Computational notebook: a three-helix minibinder against a multicopper oxidase domain

The target is a multicopper oxidase domain-containing protein from Solirubrobacterales, possibly one domain of a longer chain. Enzymes of this family use copper ions to oxidize their substrates. Everything below, structures and binding outcomes alike, is inferred by computation and not observed in an experiment.

Target sequence: MFAVDSAPAPAPATSVGIGEREFSIAVYRPRVRPGRLKLNVRNLGEDVHDLVVRRAGKRVGGLTTVVKPGATATLRLTLRQTGRYQLICTVADHEARGMQATLVVSRRRTSNGT

Starting binder sequence: GVVYSARRARLARRELYEIIRRNIKGGFSPEARERAREALRILLEGYRARGYSDEVIIEMLLAEYASPKVRRFIASILRELLQ

Predicted complex (target, then binder):
């Protein structure tokens, strides 16, 4: 009988709350470490919305359907590269109207609060 | 113009979801279609009041539904409303 398991459990996904409304995206945990992410999207508005994640102009993930007013959806993705990721809504002209936000992926805190 | 009512739009959207949910397997009776038409008229009015063009409104309403049968049903009603 040993206290050490044969293998450690996989690291759980980091949860990030996302609130969407006309015309903003709120990211309730704007900084995360690289790894598995669970983006919990809540549509707090009156339009349908979606969520797409881009890095350097390229889509790296996104919902496959819209989130209806008052509904929620979960986007699961793995982000291993550090840096700034853009979160957008691609419905209609919502991105142009302001539905974009940033999620920062960084490996650790620094003394400067990065 | 007409003041947008979020409550009226939410009730109409809920009604439309219920009509679709109850009728998708068996098809849409004339009565179900007429109720869906009224719900869609309310939603269209609400989107117009918020400044959306009819083309965008069609895209947004259809985006709520993945089923081709439902999308065809909704599109056919919208075509009538927009004539």
């Amino acid at each position: 009988m040993f206290a050490v398991d044969s293998a450690p459990a996989p690291a759980p996904a980091t949860s990030v709350g996302i609130g969407e409304r006309e015309f903003s995206i709120a990211v309730y945990r704007p900084r995360v470490r690289p790894g598995r992410l669970k983006l919990n999207v809540r549509n707090l508005g009156e339009d349908v919305h979606d969520l797409v994640v881009r890095r350097a102009g390229k889509r790296v993930g996104g919902l496959t359907t819209v989130v209806k007013p008052g509904a929620t959806a979960t986007l699961r993705l793995t982000l291993r590269q550090t840096g700034r990721y853009q979160l957008i809504c691609t419905v209609a002209d919502h991105e142009a109207r302001g539905m974009q936000a940033t999620l920062v992926v960084s490996r650790r805190r620094t003394s400067n609060g990065t | 113009g007409v003041v947008y009512s979020a409550r009226r739009a939410r009730l109409a959207r809920r009604e439309l979801y219920e009509i679709i949910r109850r009728n998708i397997k068996g098809g849409f009776s004339p009565e179900a279609r007429e109720r869906a038409r009224e719900a869609l008229r309310i939603l269209l009015e609400g989107y117009r009041a918020r400044g959306y063009s009819d083309e965008v409104i069609i895209e947004m309403l259809l985006a709520e539904y993945a089923s081709p049968k439902v999308r065809r049903f909704i599109a056919s009603i919208l075509r009538e409303l927009l004539q």

The binder is an 83-residue bundle of three helices. In the starting model, helix 1 faces the target's acidic Glu46 and nearby Pro69 and Lys68: Arg10 forms a salt bridge with Glu46, Arg13 rests on Pro69 and Tyr17 on Lys68. At the end of helix 2, Arg50 pairs with target Asp47. In the loop that follows, Tyr52 hydrogen-bonds to target Asp47 and His94. Helix 3 brings Met60 against Asp47, Val48 and Val91, Ala63 against Val66, and Glu64 against Val48 and Lys68. This design is the first parent sequence.

Step 1. The edit is Arg10Asn/Arg13Phe/Tyr17Phe/Tyr52His. Assessed for binding to the target, the variant is predicted to bind far less strongly than the parent sequence, which stays. Arg10 held target Glu46 by charge, and Tyr52 hydrogen-bonded to Asp47 and His94. The model finds no arrangement of the variant it trusts, so no new contacts can be described. A likely factor is the loss of two positive charges facing an acidic patch, though four edits share the result.

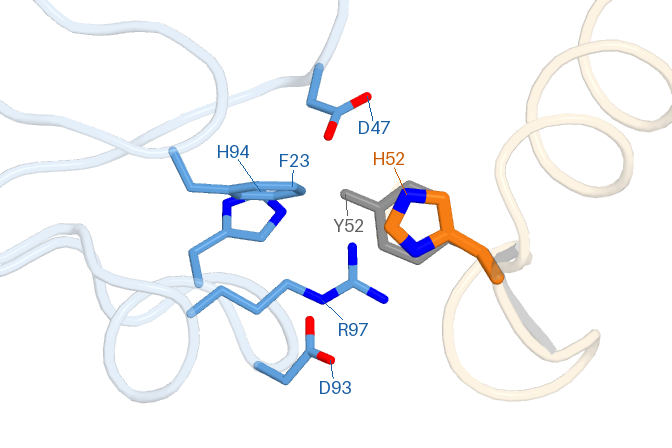
Close-up of Tyr52His laid onto the earlier pose, with the old side chain gray, the new one orange, and target residues including Asp47 and His94 blue. Each close-up shows one of several predicted models, with close polar atoms joined by dashes; only those that persist from model to model count as bonds in the text.

Step 2. The edit is Ala6Pro/Arg10Ile/Met60Gln/Glu64Gln. The way I see it, this is a large predicted loss for binding, and the parent sequence is kept. Ala6 only grazed target Glu46, while Arg10 paired with it. On helix 3, Met60 lay against Asp47, Val48 and Val91, and Glu64 against Val48 and Lys68. No reliable pose replaces these contacts. Isoleucine cannot pair with an acid, which may contribute; the share of each edit is unknown.

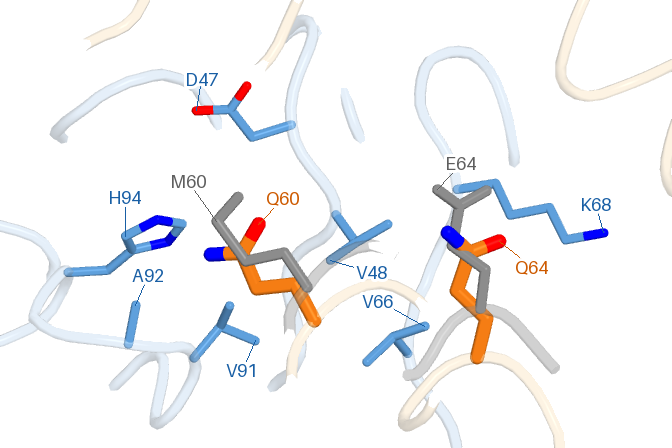
Close-up of Met60Gln and Glu64Gln, with target residues including Val48, Lys68 and Val91.

Step 3. The edit is Arg50Tyr/Glu64Asp. Scored; predicted verdict: a large loss, so the parent sequence is unchanged. Arg50, at the end of helix 2, made a salt bridge with target Asp47, and Glu64 rested on Val48 and Lys68. The variant's placement is too uncertain to read. Tyrosine carries no positive charge for Asp47, a plausible reason, although the shorter acid at 64 may matter too.

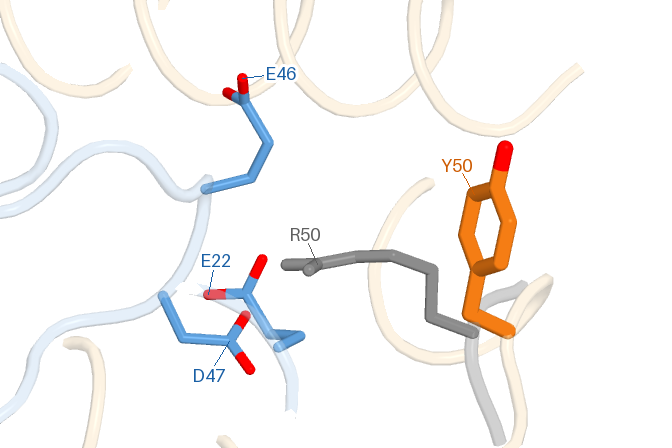
Close-up of Arg50Tyr laid onto the earlier pose, with target residues Glu22, Glu46 and Asp47.

Step 4. The edit is Tyr47Lys/Met60Leu. In this variant, the modelled bond with the target is far stronger than in the parent sequence, and both edits are carried forward. Tyr47, on helix 2, only grazed target Glu46, Asp47 and Val48; Lys47 hydrogen-bonds to the backbone of Glu46 and forms a salt bridge with Asp47. Leu60 touches Asp47, Val48 and Val91 more lightly than Met60 did. Elsewhere, Arg13 gains a salt bridge with Glu46 and Arg50 a backbone hydrogen bond to Arg97, while Tyr17 and Ala63 lose their packing. A positive charge facing two acids probably helps, but the two edits are not separated.

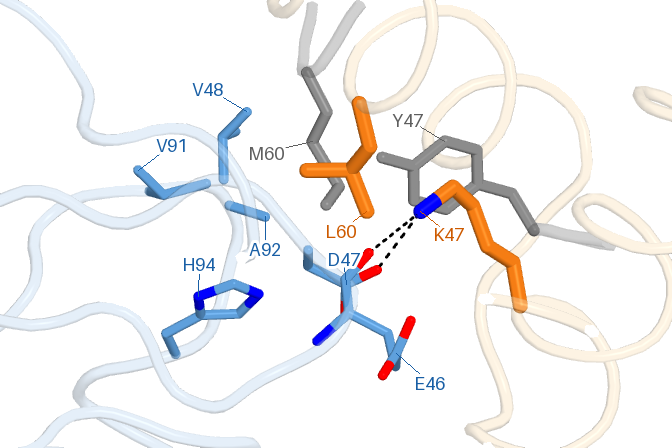
Close-up of Tyr47Lys and Met60Leu, with target residues including Glu46, Asp47 and Val91.

Step 5. The edit is Ala9Ile/Lys47Arg/Leu60Arg/Glu64Gln. The computed affinity of this variant, set against the parent sequence, comes out far behind, and none of the edits is kept. Lys47 held target Glu46 and Asp47, Leu60 brushed Val48 and Val91, Glu64 lay on Val48 and Pro69, and Ala9 skimmed Glu46. The new pose is not dependable. Since Lys47Arg preserves the charge, a charged chain placed beside the valines at position 60 is one possible culprit.

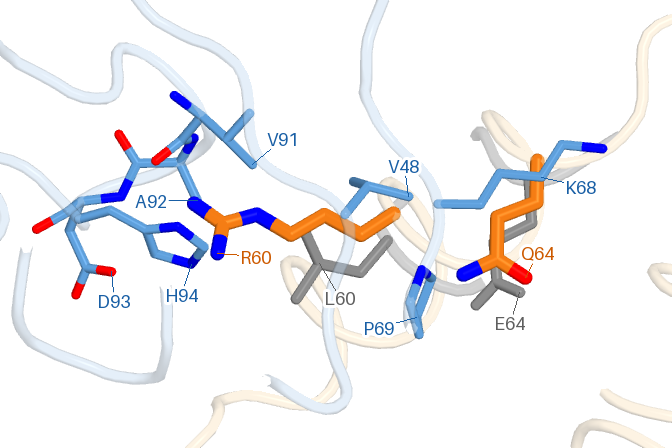
Close-up of Glu64Gln and Leu60Arg laid onto the earlier pose, with target residues including Val48, Pro69 and Val91.

Step 6. The edit is Arg13Met/Arg50Ile/Gly51Asn/Val56Ala. Assessed for binding to the target, this variant is expected to bind far less strongly than the parent sequence, which remains in place. Arg13 paired with target Glu46 and sat on Pro69; Arg50 paired with Asp47, covered Glu22 and Phe23, and reached Arg97 through its backbone. Gly51 and Val56 made only slight contacts, with Arg97 and Ala92. The model offers no trustworthy replacement. Two arginines facing acids become uncharged, which probably costs binding.

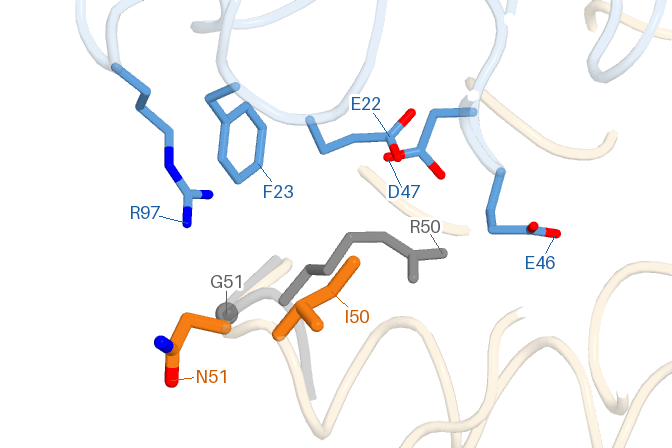
Close-up of Arg50Ile and Gly51Asn laid onto the earlier pose, with target residues including Phe23, Asp47 and Arg97.

Step 7. The edit is Ala6Ser/Tyr17Phe/Tyr52Arg/Leu60Asp. To my eye this is a large predicted loss for binding, and the parent sequence stands. Tyr52 packed on target Phe23, Asp47 and His94 and hydrogen-bonded to the latter two. Leu60 lightly touched Asp47, Ala6 grazed Glu46, and Tyr17 had no steady contact. The variant's interface cannot be read with confidence. Aspartate at 60 would put a negative charge near Asp47, a likely but unproven part of the cost.

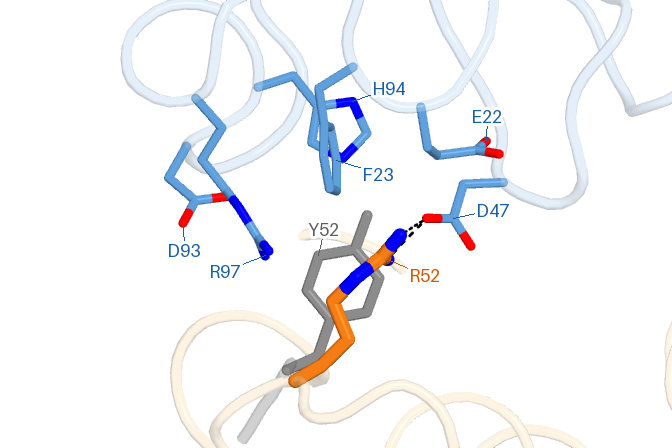
Close-up of Tyr52Arg, with target residues including Phe23, Asp47 and His94.

Step 8. The edit is Arg41Leu/Val56Gln/Glu59Asp/Ala66Asp. Scored; predicted verdict: a gain, and all four edits enter the parent sequence. Ala66, in the loop after helix 3, touched nothing on the target; Asp66 forms a salt bridge with target Lys68. Gln56 still brushes Ala92 and now Asp93 as well. Positions 41 and 59 have no steady target contact before or after. The new charge pair at 66 is the clearest candidate for the gain, though it is not tested alone.

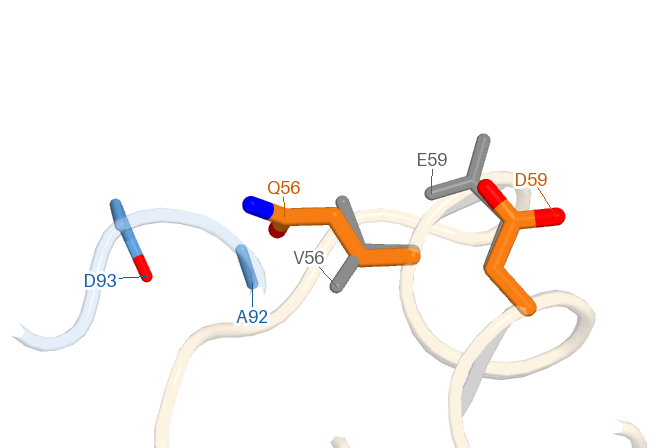
Close-up of Val56Gln and Glu59Asp, with target residues Ala92 and Asp93.

Step 9. The edit is Ala6Lys/Arg13Asn/Lys47Tyr/Glu64Phe. In this variant, the modelled bond with the target is far weaker than in the parent sequence, which is retained. Arg13 and Lys47 both held target Glu46, and Lys47 also paired with Asp47. Glu64 packed on Pro69, with its backbone bonded to Lys68; Ala6 barely met Glu46. No new contact can be assigned securely. Removing charge at both 13 and 47 probably hurts, and the lysine at 6 does not visibly make up for it.

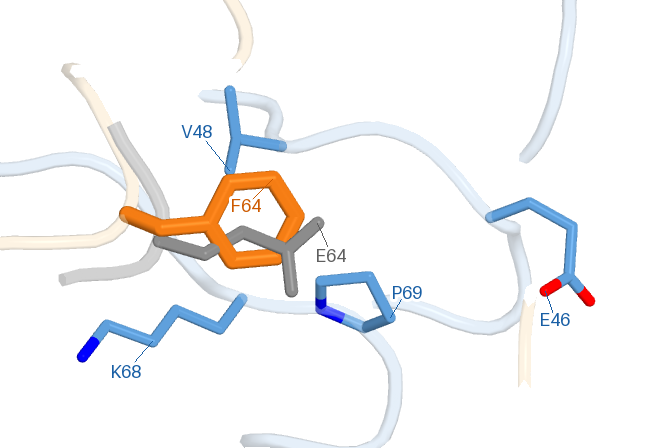
Close-up of Glu64Phe, with target residues Glu46, Val48, Lys68 and Pro69.

Step 10. The edit is Ala6Glu/Leu60Met/Ala63Ser/Asp66Ala. The computed affinity, set against the parent sequence, comes out far behind, so nothing changes. Here the pose is readable. Met60 packs on target Asp47, Val48 and Val91, more fully than Leu60, yet Ser63 loses Ala63's packing on Val48, and Ala66 cannot keep the salt bridge with Lys68. Glu6 still only grazes Glu46. The lost charge pair is a reasonable suspect; extra packing at 60 does not rescue the combination.

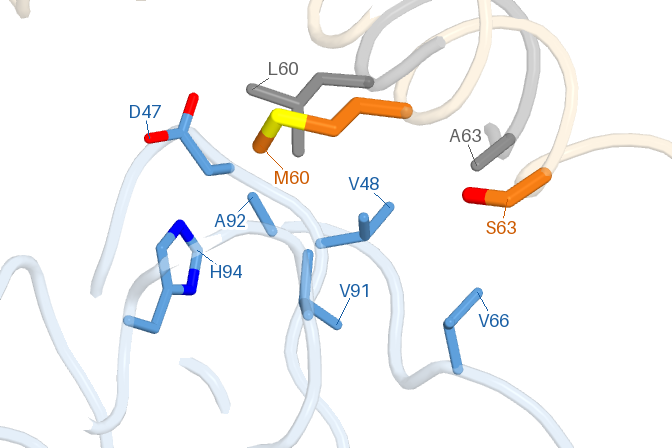
Close-up of Leu60Met and Ala63Ser, with target residues including Asp47, Val48 and Val91.

Step 11. The edit is Arg13Val/Tyr52Trp/Leu60Met/Glu64Ala. Assessed for binding to the target, the variant is predicted to bind far less strongly than the parent sequence, which holds. Arg13 held target Glu46 and Pro69, Tyr52 hydrogen-bonded to Asp47 and His94, Leu60 brushed His94, and Glu64 packed on Pro69. What follows them is unclear in the model. Valine cannot replace arginine's charge, which may explain part of the loss; tryptophan's effect cannot be isolated.

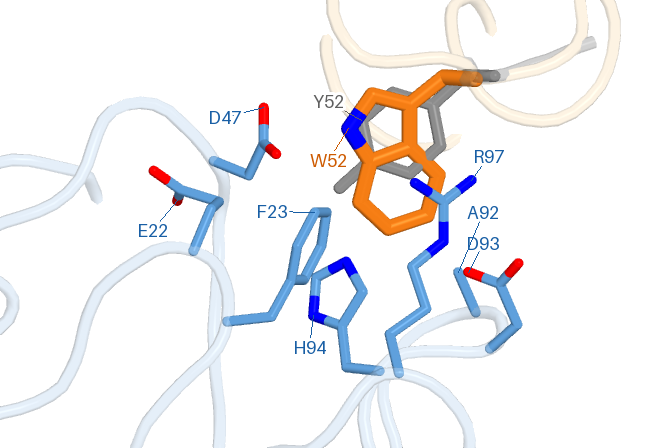
Close-up of Tyr52Trp laid onto the earlier pose, with target residues including Phe23, Asp47 and His94.

Step 12. The edit is Arg13Tyr/Leu60Val. I read this as a large predicted loss for binding, and the parent sequence persists. Tyr13 merely skims target Glu46, where Arg13 had a salt bridge, and Pro69 is no longer covered. Val60 packs on Asp47. Arg50 picks up a salt bridge with Glu46 and Gln56 a hydrogen bond to Asp93, but Asp66 lets go of Lys68. The uncharged ring at 13 probably matters, with the change at 60 as a possible partner.

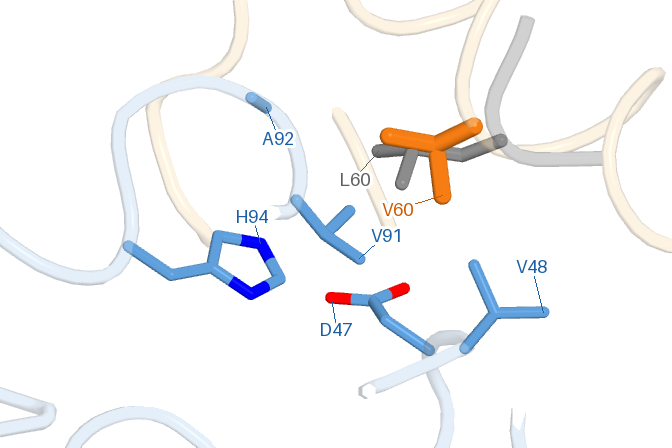
Close-up of Leu60Val, with target residues including Asp47, Val48 and Val91.

Step 13. The edit is Arg10Asn/Arg13His. Scored; predicted verdict: a large loss, and neither edit is adopted. His13 still packs on target Pro69 but gives up both contacts with Glu46. Asn10 grazes Pro69 where Arg10 grazed Glu46. Arg50 gains a salt bridge with Glu46, while Asp66 loses Lys68. Histidine is mostly uncharged at neutral pH, so weaker pairing with the acid is a fair inference.

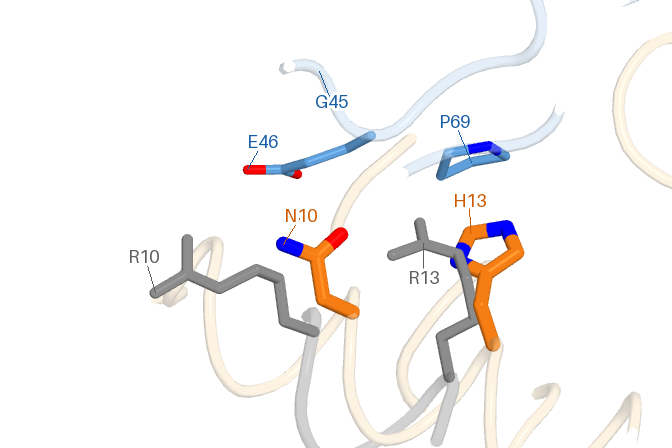
Close-up of Arg13His and Arg10Asn, with target residues Gly45, Glu46 and Pro69.

Step 14. The edit is Ala9Arg/Arg10Lys/Lys47Tyr/Glu64Tyr. In this variant, the modelled bond with the target is far weaker than in the parent sequence, which is left as it was. Arg9 gains a salt bridge with target Glu46, and Tyr64 packs on Val48, Lys68 and Pro69 while keeping the backbone bond to Lys68. Yet Tyr47 only grazes Glu46 and Asp47, Lys10 touches nothing, and Arg13 loses both Glu46 and Pro69. Tyrosine's lack of charge at 47 is a likely cost.

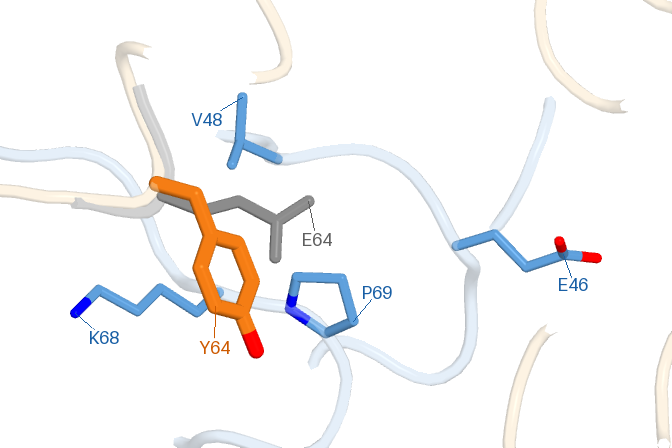
Close-up of Glu64Tyr, with target residues Glu46, Val48, Lys68 and Pro69.

Step 15. The edit is Arg7Pro/Glu34Ala. The computed affinity, set against the parent sequence, comes out about even, and the edits are not carried forward. Neither position, on helix 1 or helix 2, has a steady target contact before or after. Arg10 gains a salt bridge with target Glu46, without a clear benefit. Edits away from the interface probably have little to change.

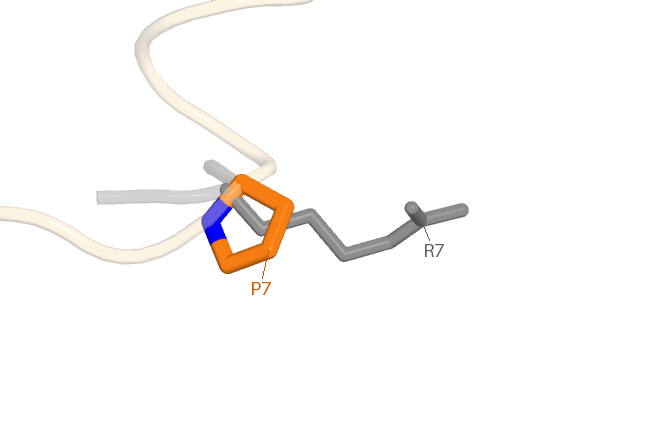
Close-up of Arg7Pro, where no target residue is close enough to be drawn.

Step 16. The edit is Arg10Asn/Arg13Lys/Lys47Tyr/Asp66Trp. Assessed for binding to the target, the variant is expected to bind far less strongly than the parent sequence, which is kept. Arg13 and Lys47 held target Glu46, Lys47 also held Asp47, and Asp66 paired with Lys68. The variant has no pose firm enough to compare. Lys13 keeps its positive charge, so the charges lost at 47 and 66 are likelier contributors.

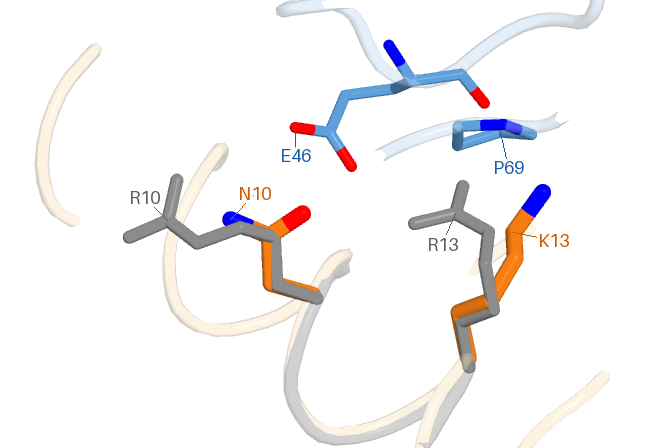
Close-up of Arg13Lys and Arg10Asn laid onto the earlier pose, with target residues Glu46 and Pro69.

Step 17. The edit is Arg13Val/Gln56Ile. This looks to me like a large predicted loss for binding, and the parent sequence remains. Val13 has no steady contact, where Arg13 had target Glu46 and Pro69. Ile56 still brushes Ala92 but no longer Asp93. Because contact at 56 was slight to begin with, the missing charge at 13 is the likelier cause, though the pair was tested together.

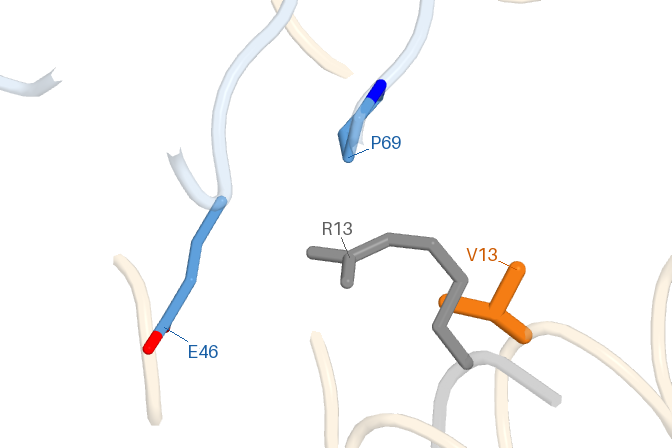
Close-up of Arg13Val, with target residues Glu46 and Pro69.

Step 18. The edit is Gly51Ala/Leu60Glu. Scored; predicted verdict: a large loss, and both edits are dropped. Glu60 packs on target Val91 and hydrogen-bonds to His94, but sits close to Asp47 with the same negative charge. Ala51 gains a backbone hydrogen bond to Arg97. Tyr52 loses its packing on His94, and Asp66 its salt bridge with Lys68. Repulsion between like charges probably outweighs the new bonds.

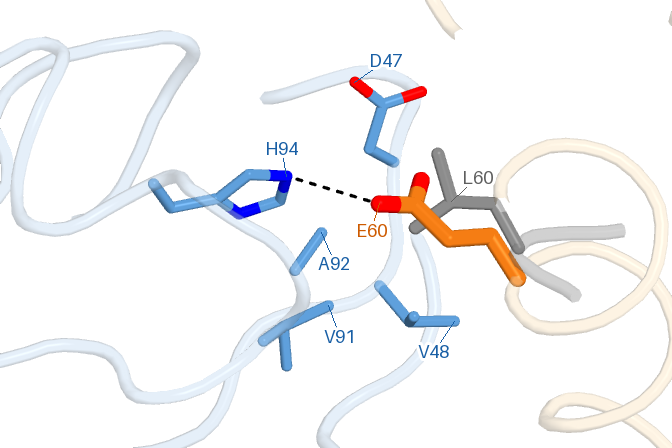
Close-up of Leu60Glu, with target residues including Asp47, Val91 and His94.

The overall best is the design from step 8, which carries Arg41Leu, Tyr47Lys, Val56Gln, Glu59Asp, Met60Leu and Ala66Asp. It is predicted to bind far more strongly than the starting design.

Final binder sequence: GVVYSARRARLARRELYEIIRRNIKGGFSPEARERAREALLILLEGKRARGYSDEQIIDLLLAEYDSPKVRRFIASILRELLQ

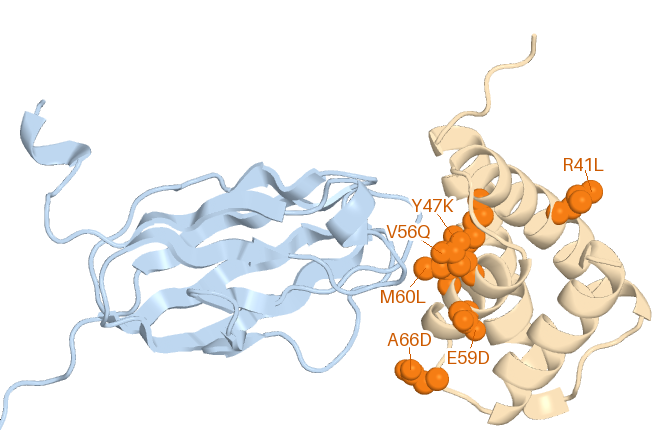
The whole final complex, with the target pale blue, the binder pale orange, and the side chains that differ from the start shown as orange spheres.

What this target wants from a binder, as far as the predictions go, is positive charge facing Glu46 and Asp47. They favor arginine at 13, lysine at 47 and arginine at 50. Every replacement tried at 13 or 50 sits in a losing combination, including lysine at 13, as does arginine at 47. Tyrosine at 52 is favored for joining aromatic packing to hydrogen bonds; histidine, arginine and tryptophan all appear in losing sets. At 60, a modest apolar residue such as leucine is favored, and charged or polar chains beside Asp47 and the valines are best avoided. Glutamate at 64 is worth keeping, though its bond to Lys68 comes from the backbone, so the side chain's own role is less certain. An acid at 66 suits Lys68. Most edits were tested in company, so these preferences are leads for single-edit tests, not settled rules.